# Editing a minibinder against a DUF2624 domain-containing protein

The starting design was a helical minibinder of 92 residues, set against a DUF2624 domain-containing protein from Bacilli. All structures and binding effects described here came from computation, not measurement.

Target sequence: MNVIMQQLVNNKVNSLTTKDLLDLATQYNIQLTANQAEKVIAILRTEQIDVANQAQVHRIIHRLQTEVDPYVSSVIQQLLQQFSQYL

Starting binder sequence: NDEADVAFLRSLFGAIIFIVTPEVINEVLEALLEKLRGRPGSPAYREARRLYREIRELMRLPVGRDVSPEELRRQIRAQRRIQRRVEELMEQ

Predicted structure:
């Protein structure tokens, strides 16, 4: 992903509202409750997110796993190293 | 590494990135099509229109927990192919 695309994705992620996230979840058939969406947005607003920042991405994933979806498998921890190549 | 991509998307953060990225691609393609409006017969314009149809079709597909790993891999590959071709157009 080039720098311009990264910036545009960052802008989209950093501007998401709870309503936007619920609408997107419905559109993509992802099960997400209003309470979960509120918690996700609250976590995403604690920092200005840069999808290319591996340390930040790992911290955000960890918080989402522990505070919103505690049952995300240990596979996510192993894949963080691999996925950073794509972000 | 399709298995890694699928497992990432089943994480909540990965799903958020996956569903916002096509919207970004769509916005870029709308800007490219506007820029190229004066040259509708050009290869770049024709490719931008083709990619625009492709990304909109991709955006209609479900991505949640009910979608098979095979289908998610197909969607990930399609999104990345469209993204790379859009990035190439941006660099022209």
């Amino acid at each position: 992903m080039n720098v311009i695309m990264q910036q545009l994705v960052n802008n989209k992620v950093n501007s998401l509202t709870t309503k936007d996230l619920l609408d997107l979840a419905t559109q993509y058939n992802i099960q997400l409750t209003a309470n979960q969406a509120e918690k996700v947005i609250a976590i995403l607003r604690t920092e200005q997110i840069d999808v290319a920042n591996q340390a930040q991405v790992h911290r955000i994933i960890h918080r989402l796993q522990t505070e919103v979806d505690p049952y995300v498998s240990s596979v996510i921890q192993q894949l963080l190293q691999q996925f950073s190549q794509y972000l | 590494n399709d298995e890694a991509d699928v497992a990432f998307l089943r994480s909540l953060f990965g799903a958020i990135i996956f569903i916002v990225t096509p919207e970004v691609i769509n916005e870029v393609l709308e800007a490219l099509l506007e820029k190229l409006r004066g040259r509708p017969g050009s290869p770049a314009y024709r490719e931008a229109r083709r990619l625009y149809r492709e990304i909109r079709e991709l955006m209609r597909l479900p991505v949640g927990r009910d979608v098979s790993p095979e289908e998610l891999r197909r969607q990930i590959r399609a999104q990345r192919r469209i993204q790379r071709r859009v990035e190439e157009l941006m660099e022209q």

The binder sat on the target mainly through helix 2. Its Phe13, Ile16, Ile17, Ile19, Val20 and Val24 met a largely hydrophobic surface, while its Glu23 and Glu27 formed salt bridges with target Lys12. Binder Val63, in a loop, made a backbone hydrogen bond with target Tyr28, and helix 4 rested against the target's N-terminus.

Each candidate was built from the best design so far, the incumbent, and compared with it. All edits were to the binder.

## Val28Lys

In the predictions, Val28Lys appeared to compromise binding severely. The helix 2 valine had only grazed target Leu8, yet with lysine the binder could not be placed reliably. A long, charged side chain may have been hard to accommodate beside that hydrophobic surface. The edit was dropped.

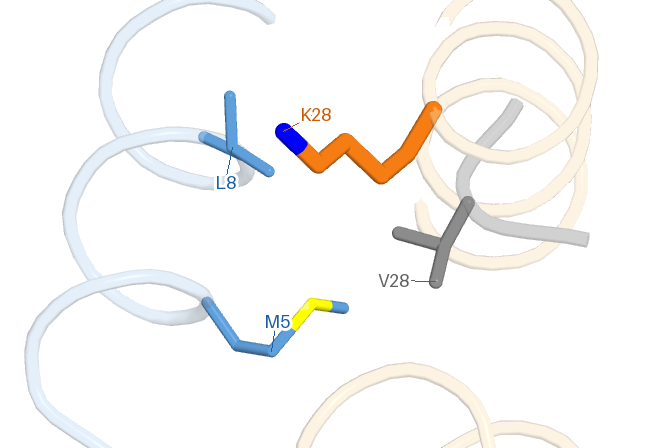
Val28Lys near target Met5 and Leu8, with the old side chain in gray, the new one in orange and target residues in blue. These views use one predicted model apiece and draw its polar contacts as dashes; the discussion ignores those that don't recur across predictions.

## Phe13Leu

Phe13Leu left predicted affinity about where it was. The helix 2 phenylalanine had lain against target Leu44 and Val57; in a shifted pose, leucine met target Ile61 and Leu64, and binder Val28 reached target Met5. One set of hydrophobic contacts apparently replaced another, and Phe13 was retained.

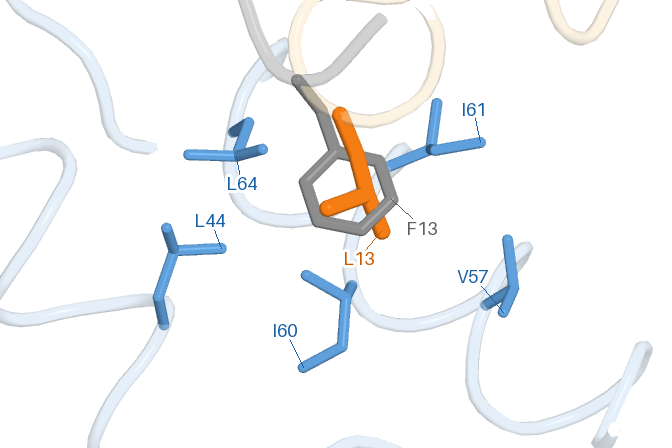
Phe13Leu among target Leu44, Val57, Ile60, Ile61 and Leu64.

## Val24Trp

The modelled Val24Trp mutant looked like a large step backward. Valine, on helix 2, had nestled against target Leu8, Val9 and Lys12, whereas tryptophan gave no dependable pose. Its indole ring was probably too large for the space, and the incumbent stood.

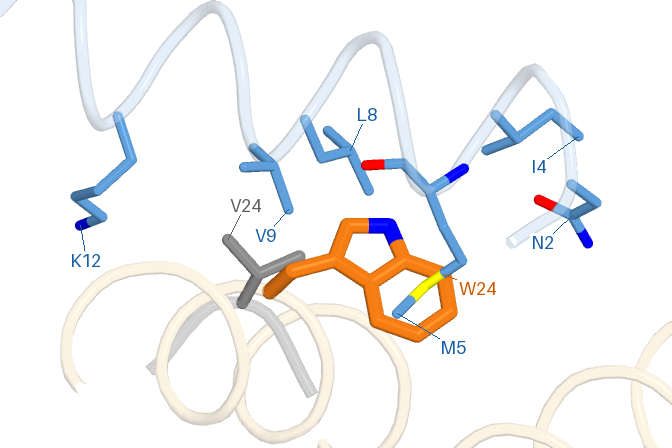
Val24Trp laid onto the earlier design's pose, near target Met5, Leu8, Val9 and Lys12.

## Asp5Glu

Asp5Glu behaved computationally as a binder equivalent to the incumbent. The helix 1 aspartate had no consistent partner, and the longer glutamate merely brushed target Phe83. Keeping the charge while adding a little reach seemed to offer nothing, so the edit was not kept.

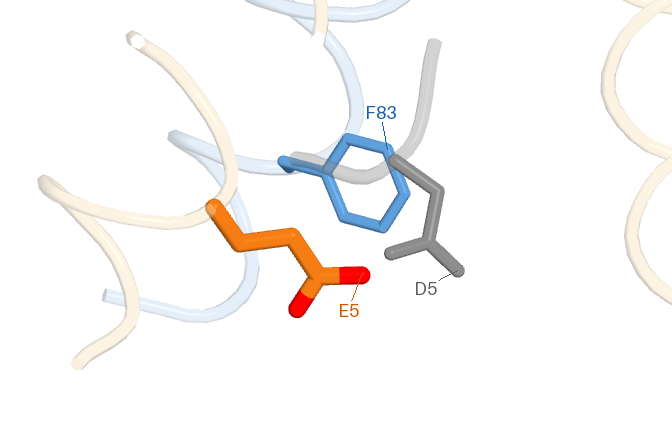
Asp5Glu beside target Phe83, with the old binder laid onto the new pose.

## Phe8Ser

Phe8Ser appeared neutral for predicted binding. The helix 1 ring had made glancing contact with target Ile76, while serine found no lasting contact and the pose moved. The ring seemingly contributed little in this design, which remained the incumbent.

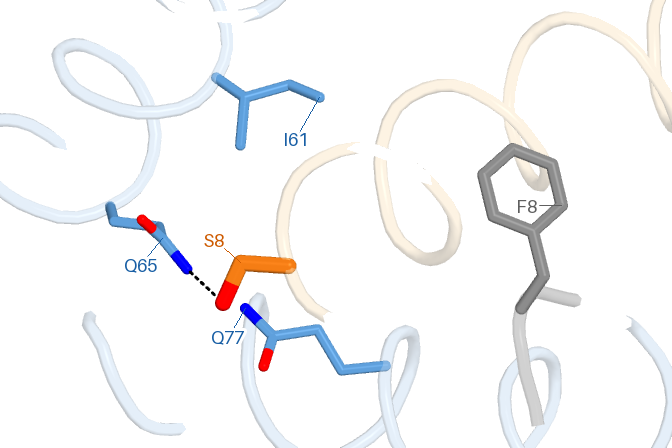
Phe8Ser near target Ile61, Gln65 and Gln77, with the old binder laid onto the new pose.

## Glu27Asp

With Glu27Asp, computed affinity stayed essentially as it was. The helix 2 glutamate had formed a salt bridge with target Lys12, which the shorter aspartate lost. That suggested the bridge was dispensable, as ion pairs competing with water often are. Glu27 stayed.

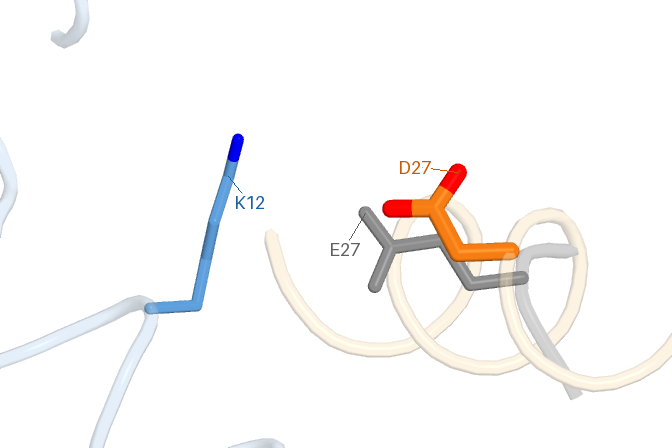
Glu27Asp beside target Lys12.

## Thr21Ile

The modelled Thr21Ile mutant looked like a large improvement. The helix 2 threonine had only skimmed target Met1 and Val9, but isoleucine packed against both. The pose shifted, and binder Arg65 gained a hydrogen bond to target Gln31. Trading a hydroxyl for a larger hydrocarbon group plausibly suited this nonpolar patch. This candidate became the incumbent.

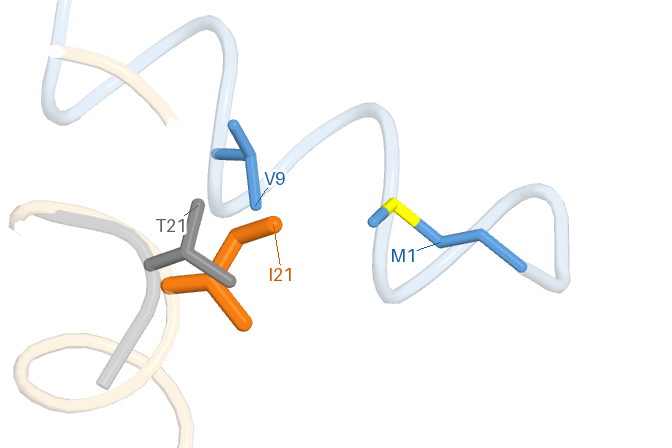
Thr21Ile beside target Met1 and Val9.

## Phe13Gly

Phe13Gly behaved as a compromised binder in the calculations. In the new incumbent, this helix 2 ring lay among target Leu44, Val57, Ile60, Ile61 and Leu64; glycine scarcely reached the last two. Since leucine had been tolerated earlier, the likely cost was lost hydrophobic bulk, perhaps compounded by glycine loosening the helix. The edit was discarded.

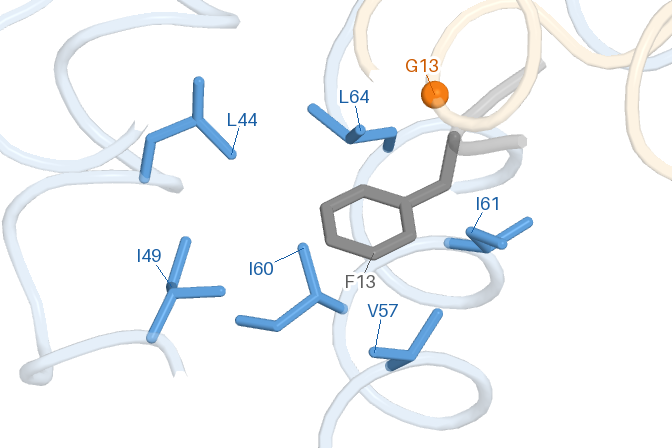
Phe13Gly among target Leu44, Ile49, Val57, Ile60, Ile61 and Leu64.

## Val20Ala

Val20Ala appeared to weaken predicted binding sharply. The helix 2 valine had pressed against target Lys12 and Val13, and alanine kept only Lys12. As the pose moved, binder Glu23 left target Leu24, and hydrogen bonds from binder Gly64 to target Tyr28 and binder Arg65 to target Gln31 disappeared. Valine's branches may have helped seat the whole helix, and Val20 was retained.

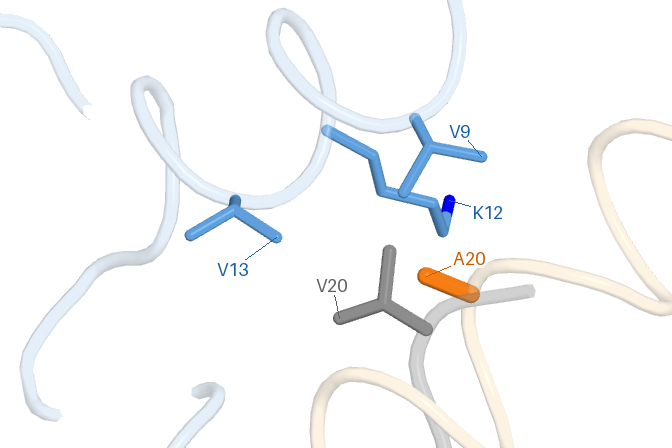
Val20Ala near target Val9, Lys12 and Val13.

## Gln83Leu

Gln83Leu weakened predicted affinity for the target. The helix 4 glutamine had lightly touched target Met1, while leucine settled against target Met5. In the altered pose, binder Ser11 and Val28 gained contact with target Ile61 and Met5, respectively, but binder Ile21 lost target Met1 and binder Arg65 lost target Gln31. The new packing may not have repaid what it displaced, and the edit was dropped.

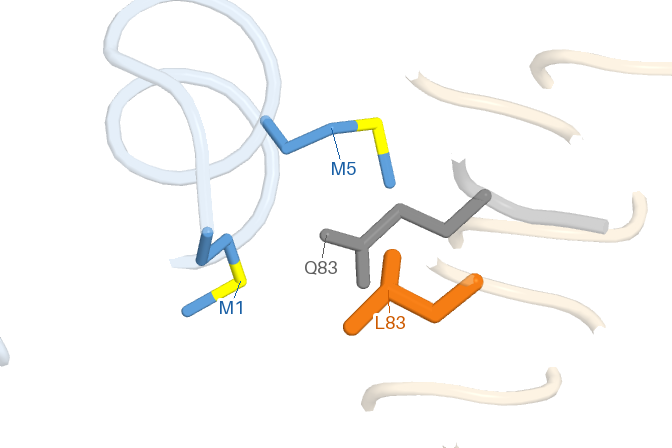
Gln83Leu beside target Met1 and Met5.

## Lys35Arg

The modelled Lys35Arg mutant looked like a wash. Neither basic side chain engaged the target consistently from this helix 2 position. The pose nevertheless changed: binder Leu9 met target Leu80 and Gln81, binder Ser11 met target Ile61, and binder Arg65 released target Gln31. These exchanges brought no evident net benefit, so the incumbent stood.

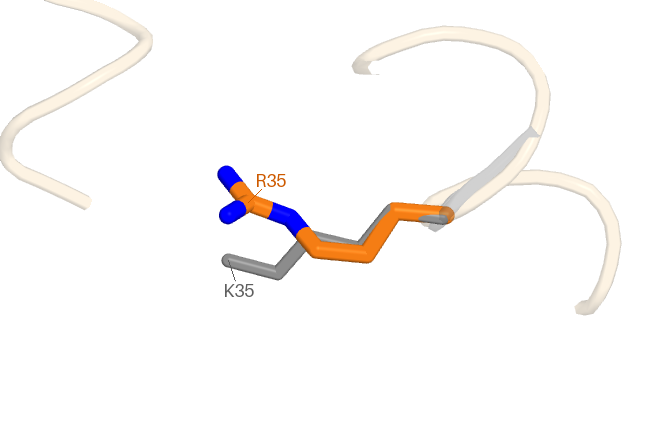
Lys35Arg with the old binder laid onto the new pose and no target residue close enough to draw.

## Val24Trp on the Thr21Ile background

Val24Trp behaved as a severely compromised binder in this prediction too. The helix 2 valine now contacted target Met5 as well as Leu8, Val9 and Lys12, and tryptophan again left the binder without a reliable placement. The repeat supported the idea of a size limit here. Valine stayed.

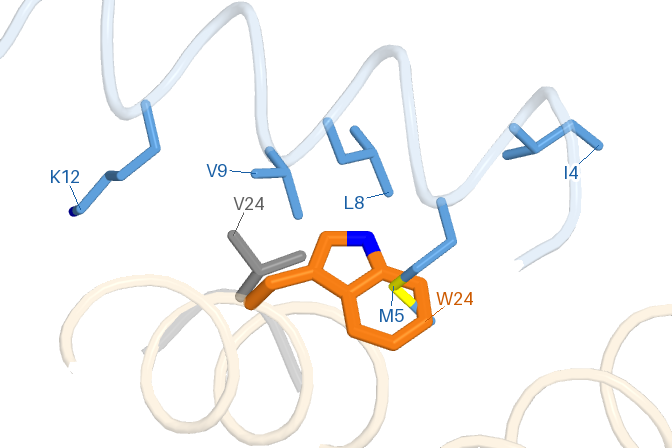
Val24Trp laid onto the earlier design's pose, near target Ile4, Met5, Leu8, Val9 and Lys12.

## Pro22Ile

Pro22Ile appeared to boost predicted binding greatly. Both residues only grazed target Tyr28, so local contacts did not explain the gain. Proline lacks the backbone amide hydrogen used in helical hydrogen bonding, and replacing it may have let helix 2 adopt a better shape.

Elsewhere, binder Ala7, Phe8 and Ile17 gained packing against target Leu80, Tyr86 and Val57, respectively, while binder Gly64 and Arg65 lost their hydrogen bonds to target Tyr28 and Gln31. The candidate, carrying Thr21Ile/Pro22Ile, became the incumbent.

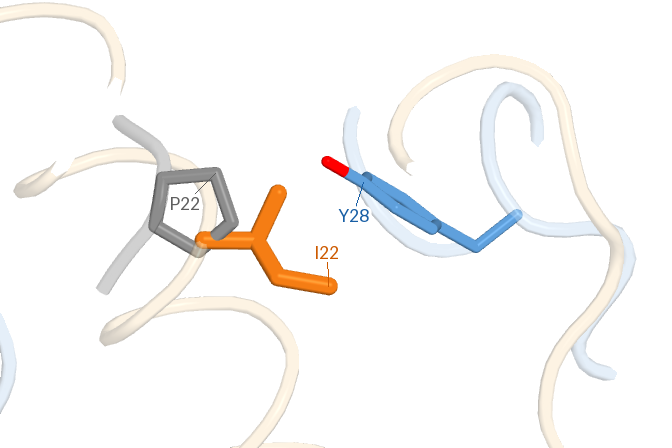
Pro22Ile beside target Tyr28.

## Glu27Asp on the Thr21Ile/Pro22Ile background

Glu27Asp again left computed affinity about the same. This time aspartate preserved the salt bridge from helix 2 to target Lys12. A neutral result both with and without that bridge suggested it carried little weight. The edit was not adopted.

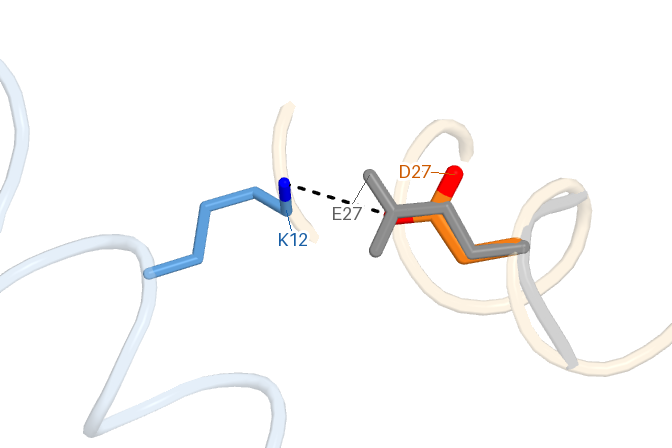
Glu27Asp next to target Lys12.

## Ile22Val

The Ile22Val mutant looked like an even trade in the models. Valine brushed target Tyr28 as isoleucine had, while binder Glu3 gained contact with target Leu79 and binder Ile19 lost target Ile30. This fitted the inference that removing proline from helix 2 mattered more than the exact size of its replacement. Ile22 was retained.

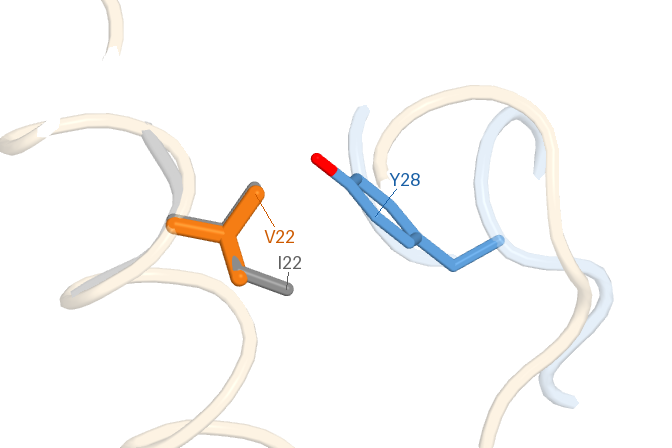
Ile22Val beside target Tyr28.

## Arg65Glu

Arg65Glu behaved computationally as the incumbent's equal. The loop arginine had formed a salt bridge with target Asp69, and had both leaned on target Tyr71 and hydrogen-bonded to its backbone. Glutamate held no persistent contact. Meanwhile, binder Phe13 gained target Val13 and binder Ala7 lost target Leu80. Tolerance of a charge reversal suggested that arginine's contacts were not essential. The incumbent was unchanged.

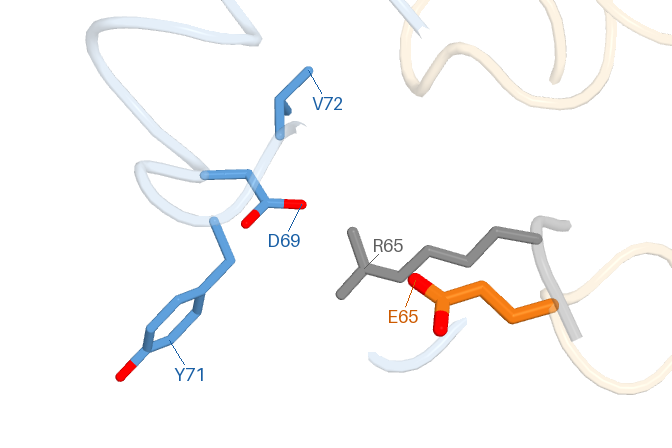
Arg65Glu near target Asp69, Tyr71 and Val72.

## The final design

The best design overall carried Thr21Ile/Pro22Ile. It was predicted to bind far better than the starting design, and its interface was modelled with confidence.

Final binder sequence: NDEADVAFLRSLFGAIIFIVIIEVINEVLEALLEKLRGRPGSPAYREARRLYREIRELMRLPVGRDVSPEELRRQIRAQRRIQRRVEELMEQ

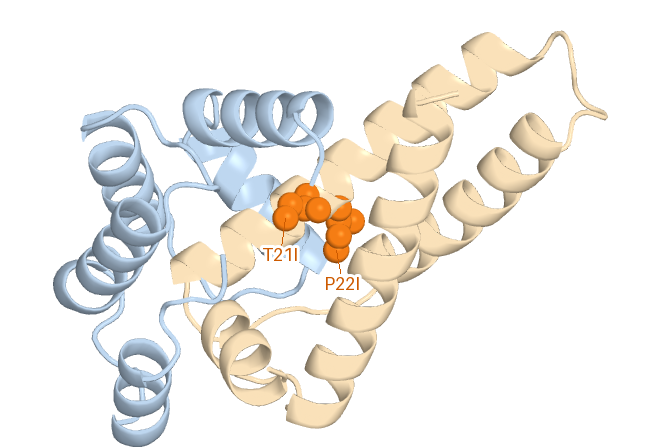
The whole final complex, with the target in pale blue, the binder in pale orange and the Thr21Ile/Pro22Ile side chains as orange spheres.

## What this target wanted from a binder

The predictions favored a binder whose helix 2 carried the interface with well-fitted hydrophobic side chains. Position 13 needed bulk, either phenylalanine or leucine, against the target patch spanning Leu44, Val57, Ile61 and Leu64. Valine suited position 20, beside target Lys12 and Val13, and position 24, beside target Leu8 and Val9. Isoleucine outperformed threonine at position 21, against target Met1 and Val9. At position 22, either isoleucine or valine served in place of proline.

The charged contacts of binder Glu27 and Arg65 seemed less important, and conservative edits at binder positions 5 and 35 made little difference. The predictions disfavored stripping binder position 13 to glycine, shrinking 20 to alanine, crowding 24 with tryptophan and placing lysine at 28. They also disfavored leucine at binder position 83, where added hydrophobic contact came with the loss of existing contacts.